# Changing an antibody Fv against a Streptomyces oxidoreductase domain

The starting design is an antibody Fv modelled against a Gfo/Idh/MocA-like oxidoreductase N-terminal domain-containing protein from Streptomyces. All structures and outcomes here are computed, and none has been checked by experiment.

Target: MTGNPNAPLRVALVGYGLAGSVFHAPLIAATEGLTLDTVVTSNEERRAQARAEFPGVRFAASPDELWPRADELDLIVIASPTRPTSDSRRPPSRPVCR

Starting design: VH: EVQLVESGGGLIQPGGSLRLSCAASGFTKRVGIMSWVRQAPGKGLEWVSVIINETITGYADSVKGRFTISRDNSKNTLYLQMSSLRAEDTAVYYCARVKMLAFDYWGQGTMVTVSS VL: DIQMTQSPFTLSASVGDRVTITCRASQSVGFSLNWYQQKPGKAPKLLIYAASHLHSGVPSRFSGSESGTDFTLTISSLQPEDFATYYCQQADLLGFTFGQGTKVEIK

Modelled complex:
Amino acid sequence: MTGNPNAPLRVALVGYGLAGSVFHAPLIAATEGLTLDTVVTSNEERRAQARAEFPGVRFAASPDELWPRADELDLIVIASPTRPTSDSRRPPSRPVCR
Amino acid sequence: EVQLVESGGGLIQPGGSLRLSCAASGFTKRVGIMSWVRQAPGKGLEWVSVIINETITGYADSVKGRFTISRDNSKNTLYLQMSSLRAEDTAVYYCARVKMLAFDYWGQGTMVTVSS
Amino acid sequence: DIQMTQSPFTLSASVGDRVTITCRASQSVGFSLNWYQQKPGKAPKLLIYAASHLHSGVPSRFSGSESGTDFTLTISSLQPEDFATYYCQQADLLGFTFGQGTKVEIK
């Protein structure tokens, strides 16, 4: 017996800067079959913004807080706030939601 | 216990078509995101395709336009429709569940041989 | 696209040895780097996800770490069942890349 196969997949978005708040979060929310479940940011202004834009969204201060909740999540989206560098964790130019 | 069982492999000539199936069982929640990963004999692992839901899919460049991933959630079954097969598609094909960007459950694989 | 370079390709070791396998990414992949073990004729199995987190049921002798774009899988004291091939893997939303693999053999 399996769960509801039509329930939206729960997405954790890592980062809520320009790329996260303007591009990734709206795309996730607009995509059929996905729901923005969690925003990973420790910044209180960004949390307040995300809460206003996506009522009911949950938060984590860092990616390490996601792993205990892995059973509650289906997908991670990593939003890069700046141009790529050797240490950047920016998503590739071909992300799922783009 | 969670199980993923692939089937549908076999011997096919270049240019032919084949459909692989993966039956999922034992999940207490929905199966979620599924993927195909292949391994040519004596070689490493190569990602082939992922299905997030019935409308969002991804493919490796090497198979784009030739392979189609799909699923039937009422049967908990994942499919890979392969066409225009080439010798370099010869491999064991695994289905795997994707959770948080990792392949946490794998089937035992089904062998596809593309040979004249 | 991100390229994953594993080293060494082959490693000979004895039971009890400390084994270290390295995976280098062409650019930063952070916590999306995973490690798998595969024995001949068997499917791979997940060992470590998010660079350093042990998957359920994986013995504590396995550990993962990262430094910049270098990722390390360590087996603190090699056991007979650990002779296998190990793969690193990175992922973004629609793309997954495996390293070429490291075969750990009996010395």

Binder residues carry HC (heavy chain) or LC (light chain) and are numbered sequentially along each chain. Unprefixed residues belong to the target.

HC I33 rests on L9 and L75, while HC M100 and LC F31 share a hydrophobic patch around W67 and I76. LC Y49, LC A50 and LC H53 also meet W67. HC R30 and HC K99 form salt bridges with D74, close to the positively charged R10.

## Step 1: HC N53T

Problem: HC N53, in CDR-H2, hydrogen-bonds to the E32 backbone. Does the HC N53T variant hold the target as well as before?

Solution: Yes, and it is predicted to hold better, becoming the incumbent, or best design so far. The pose shifts, threonine lies against G33, and LC L93 leaves L75. Compact packing may suit this target loop better than the hydrogen bond.

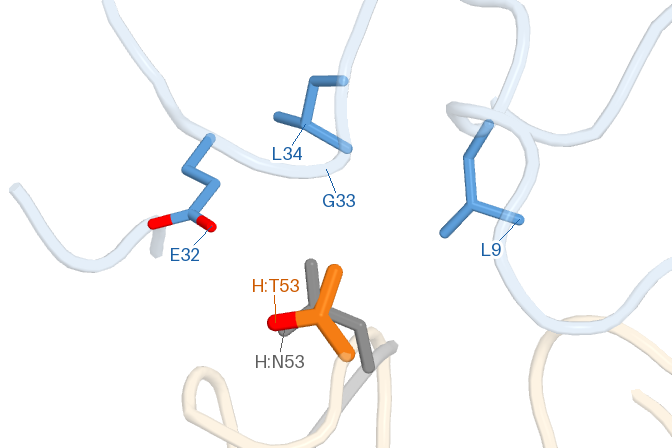
HC N53T near E32, G33 and L34, with the old side chain gray, the new one orange and target residues blue. Here and below, any dashes link polar atoms that lie close in one sampled model; some don't hold up in repeat predictions, and the text doesn't count them.

## Step 2: HC V31M

Problem: HC V31, in CDR-H1, has no lasting target contact. What is the net effect of HC V31M?

Solution: Essentially none is predicted, and the incumbent stays. Methionine finds no partner either. Elsewhere, HC T53 gains L34 while HC K29 loses its hydrogen bond to the D71 backbone, possibly an even trade.

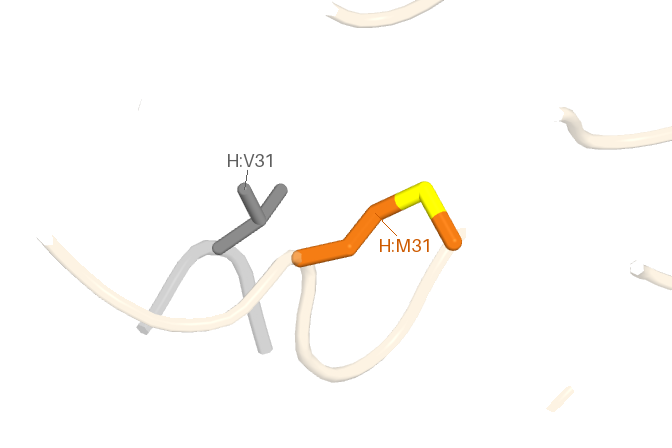
HC V31M, with no target residue close enough to draw.

## Step 3: HC R30N and HC I33E

Problem: In CDR-H1, HC R30 hydrogen-bonds to the backbone of A7 and P8, and HC I33 touches L9 and L75. What consequence do HC R30N and HC I33E have?

Solution: Predicted binding becomes far weaker, and both are discarded. The variant cannot be placed reliably on the target. Pressing a carboxylate against leucines is a likely cost, though the changes are not tested separately.

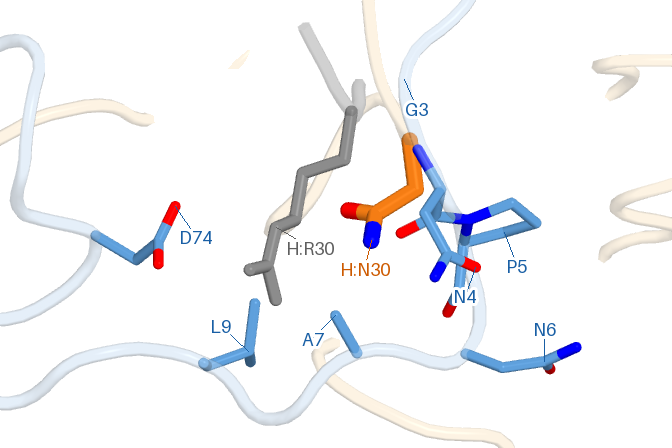
HC R30N laid onto the earlier pose, near A7, L9 and D74.

## Step 4: HC L101F and LC L93W

Problem: HC L101, in CDR-H3, grazes L75, I76 and R94, while LC L93, in CDR-L3, rests on P92. Do HC L101F and LC L93W weaken or strengthen the grip?

Solution: Neither: the modelled grip is about the same, so the incumbent stands. In a shifted pose, phenylalanine meets I76 and tryptophan meets R94 and P95, but HC M100 loses L75. The larger rings seem only to redistribute the packing.

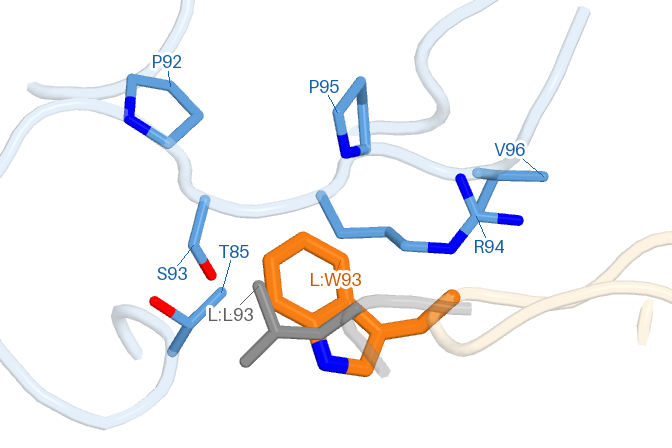
LC L93W near P92, R94 and P95.

## Step 5: HC T55R and HC I56L

Problem: In CDR-H2, HC T55 has no regular partner and HC I56 touches C97. Is binding lost with HC T55R and HC I56L?

Solution: No, a gain is predicted, and both are carried forward. The pose moves, with leucine against R98 and arginine just reaching E32. Charge attraction or a better leucine fit could be responsible.

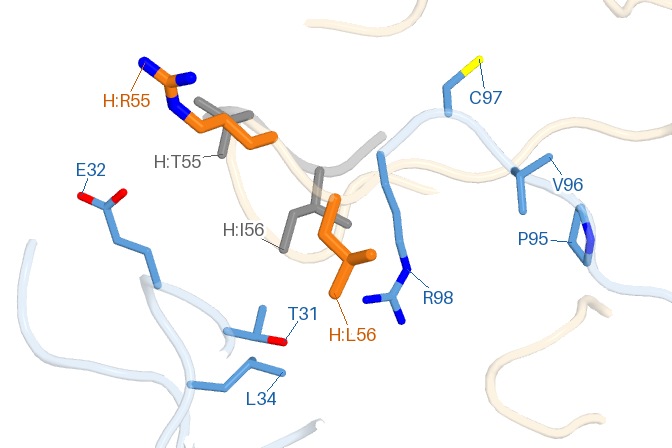
HC T55R and HC I56L near E32, C97 and R98.

## Step 6: HC R30G and LC H53Q

Problem: HC R30 bonds to the backbone of A7 and P8 and pairs with D74, near R10. LC H53, in CDR-L2, hydrogen-bonds to D64 and touches W67. What is the verdict on HC R30G with LC H53Q?

Solution: Beneficial in the prediction, so both join the incumbent. Glycine makes no lasting contact, and glutamine keeps only W67. As the pose shifts, HC K99 settles against D71 and L73 and HC M100 leaves W67. Relieving repulsion from R10 may outweigh the lost bonds, but neither change can be credited alone.

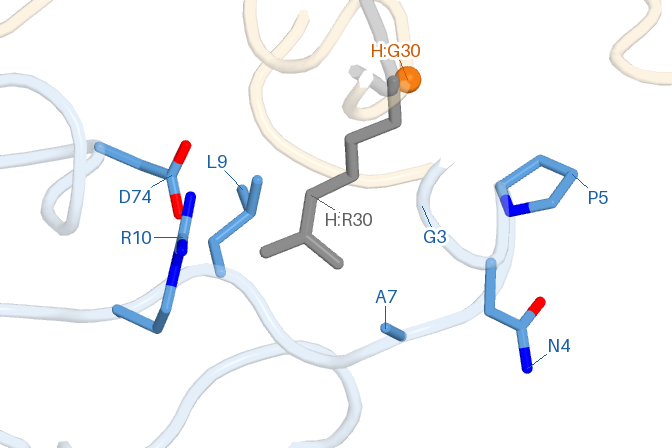
HC R30G near A7, R10 and D74.

## Step 7: HC L56D and LC L94F

Problem: HC L56 now brushes T31, and LC L94, in CDR-L3, has no stable contact. With HC L56D and LC L94F, does the binder hold on as well?

Solution: No, it is predicted to hold far less well, and the pair is dropped. Aspartate skims T31 and phenylalanine skims R94. In the altered pose, HC I52 gains V96 and HC K99 stops packing against L73. These small differences do not explain so large a loss.

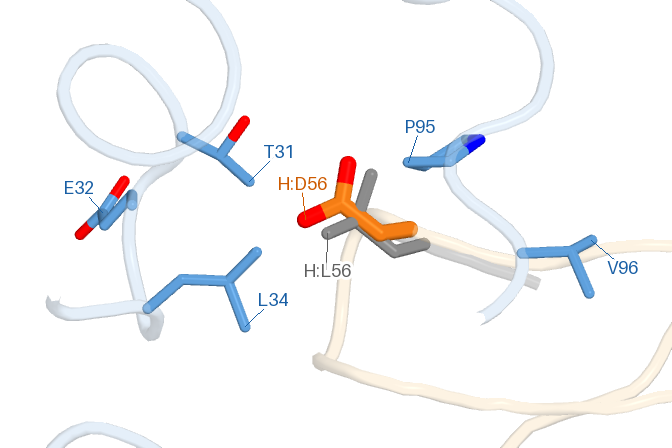
HC L56D near T31, E32 and L34.

## Step 8: HC K99Y

Problem: HC K99, in CDR-H3, pairs with D74, bonds to the L73 backbone and lies against D71 and L73. What is the net effect of HC K99Y?

Solution: A large predicted loss, so lysine stays. Tyrosine hydrogen-bonds to the backbone of A70 and D71, but the salt bridge disappears. The pose shifts, costing HC M100 its packing with D74 and LC F31 its contact with I76. The charge pair probably anchors the loop, despite nearby R10.

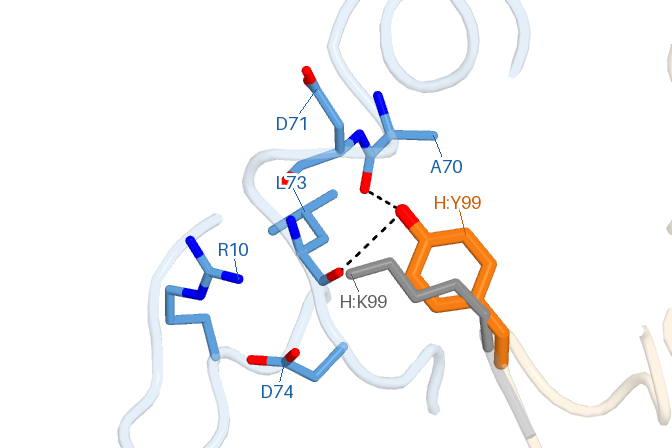
HC K99Y near R10, A70, D71 and D74.

## Step 9: HC M100L and LC D92Q

Problem: HC M100, in CDR-H3, lies along L73 through I76 and shares a backbone hydrogen bond with D74. LC D92, in CDR-L3, has no regular partner. What follows from HC M100L and LC D92Q?

Solution: Computed binding becomes stronger, and both are kept. Leucine retains those contacts and adds W67 and A70 in a shifted pose, while HC T53 gains L34. Glutamine stays unengaged. Branched leucine plausibly fits the hydrophobic patch better, although removing the LC charge may also matter.

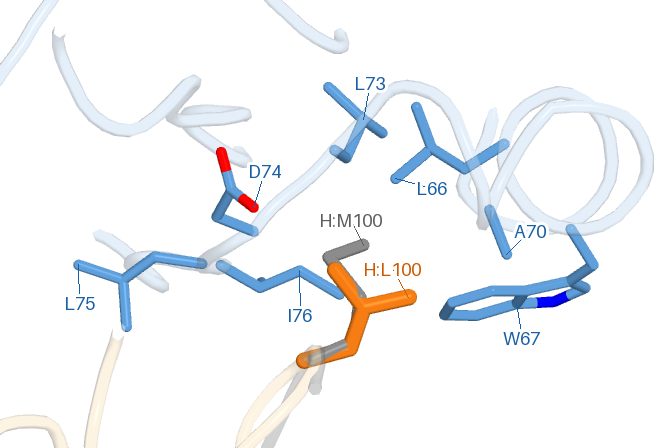
HC M100L near W67, A70, L73 and I76.

## Step 10: HC I52D and HC L100R

Problem: HC I52, in CDR-H2, lightly touches L9, L34 and L75, while HC L100 occupies the patch between W67 and I76. Do HC I52D and HC L100R weaken or strengthen the grip?

Solution: They greatly weaken the predicted grip, and the incumbent remains. No dependable pose emerges. Both bring charge to hydrophobic surfaces, where shedding water is costly, so either could be responsible.

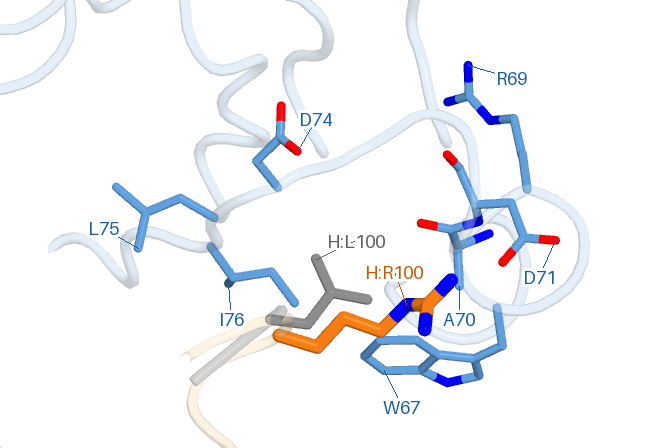
HC L100R laid onto the earlier pose, near W67, A70, D74 and I76.

## Step 11: HC L101N

Problem: HC L101 now sits against L75 and I76. Is binding lost with HC L101N?

Solution: No, predicted binding improves, giving a new incumbent. Asparagine touches I76 and hydrogen-bonds to its backbone, while the pose adjusts and HC L100 loses L75. The amide likely satisfies an exposed backbone group on this strand, which leucine and phenylalanine side chains cannot do.

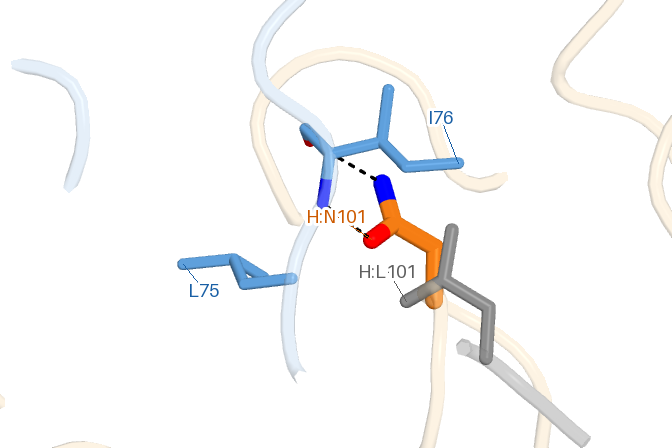
HC L101N beside L75 and I76.

## Step 12: HC V31M

Problem: HC V31 still lacks a steady partner. What is the verdict on HC V31M in this incumbent?

Solution: Neutral by prediction, so valine stays. Methionine again makes no lasting contact, probably because the position lies too far from the target.

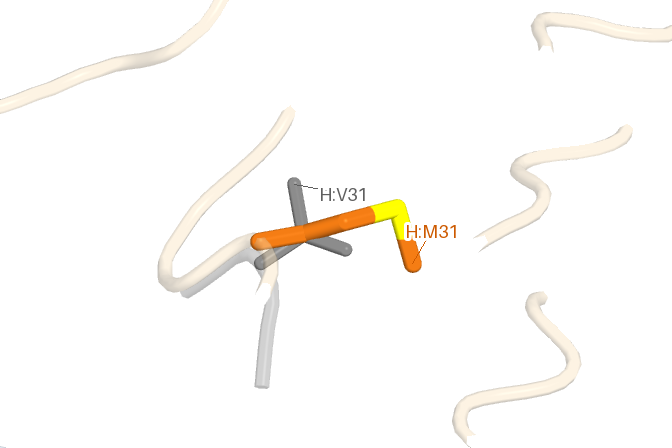
HC V31M, with no target residue within drawing range.

## Step 13: HC V31M and LC G30D

Problem: Neither HC V31 nor LC G30, in CDR-L1, consistently touches the target. Does a variant with HC V31M and LC G30D hold on as well?

Solution: Yes, about as well in the model, and neither is adopted. Methionine remains unengaged and aspartate only grazes I78 and S80, apparently too lightly to matter.

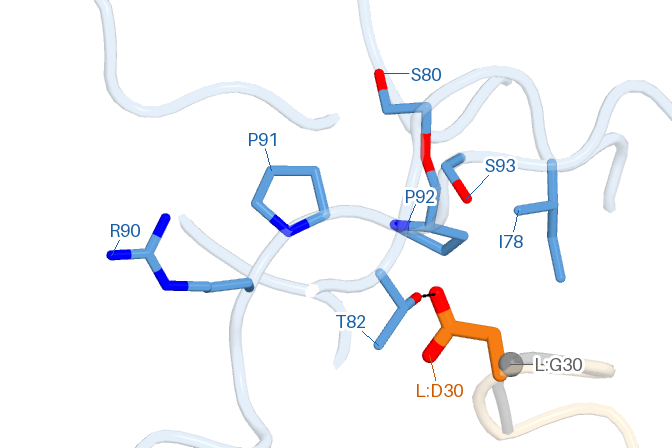
LC G30D near I78 and S80, with the old binder laid onto the new pose.

## Step 14: HC T57S and LC Q53I

Problem: HC T57, in CDR-H2, brushes V96, and LC Q53 leans on W67. What is the net effect of HC T57S and LC Q53I?

Solution: No clear effect is predicted, and the incumbent stands. Serine loses the marginal contact, while isoleucine keeps W67. That ring seems to accept varied neighbours at this position.

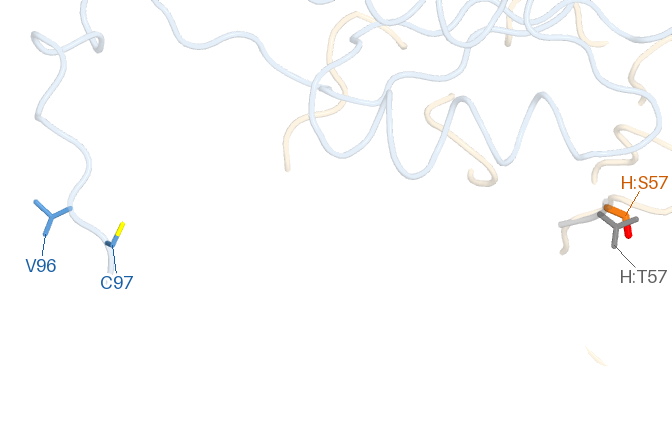
HC T57S near V96 and C97.

## Step 15: HC L100F and LC S28E

Problem: HC L100 contacts A70, L73, D74 and I76, while LC S28, in CDR-L1, now has no stable partner. What consequence do HC L100F and LC S28E have?

Solution: Predicted binding becomes weaker, and both are set aside. Phenylalanine keeps the backbone bond to D74 and reaches L66 and W67, glutamate meets T82, and HC K99 gains a bond to the A70 backbone. The added contacts do not explain the decline. The shifted pose might reflect crowding by the ring, but the new charge could also contribute.

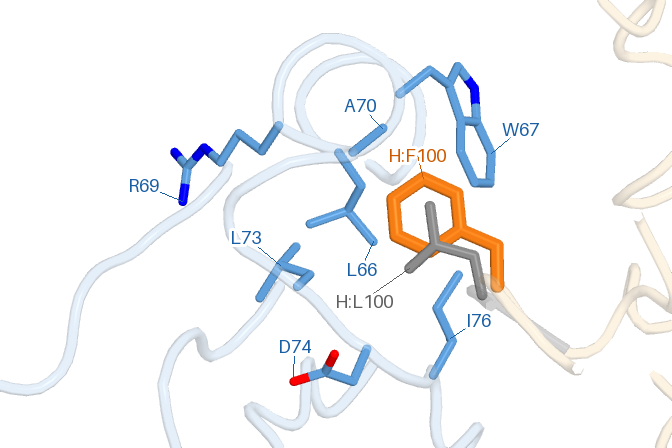
HC L100F near L66, W67, A70 and I76.

## The resulting design

The best design is the incumbent from step 11, predicted to bind far better than the start, with a confidently modelled interface. It carries HC R30G, HC N53T, HC T55R, HC I56L, HC M100L, HC L101N, LC H53Q and LC D92Q.

Final design: VH: EVQLVESGGGLIQPGGSLRLSCAASGFTKGVGIMSWVRQAPGKGLEWVSVIITERLTGYADSVKGRFTISRDNSKNTLYLQMSSLRAEDTAVYYCARVKLNAFDYWGQGTMVTVSS VL: DIQMTQSPFTLSASVGDRVTITCRASQSVGFSLNWYQQKPGKAPKLLIYAASQLHSGVPSRFSGSESGTDFTLTISSLQPEDFATYYCQQAQLLGFTFGQGTKVEIK

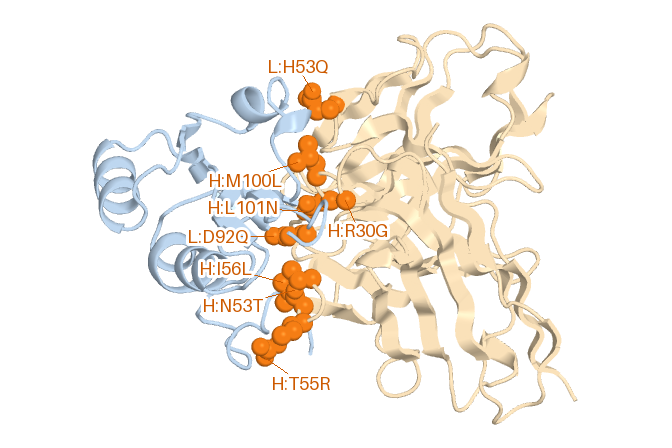
The final complex, with the target pale blue, the binder pale orange and side chains that differ from the start as orange spheres.

## What this target wants

The predictions favor a CDR-H3 that follows L73 through I76: lysine at HC 99 to pair with D74, leucine at HC 100 for the hydrophobic patch, and asparagine at HC 101 to bond to the I76 backbone. Single changes support the lysine and asparagine, while the leucine's support comes from paired changes.

Around this core, the favored model places a compact HC T53 on G33 and L34, a nonpolar HC I33 on L9 and L75, and an aromatic LC F31 among V14, P63, W67, I76 and I78. LC Y49, LC A50 and LC Q53 flank W67.

The predictions argue against giving up the HC K99 salt bridge. Less certainly, since the changes come in pairs, they disfavor charge at HC 33, HC 52, HC 56 and HC 100, and extra bulk at HC 100. They offer no reward for lengthening HC 31, and added contacts alone do not ensure better predicted binding.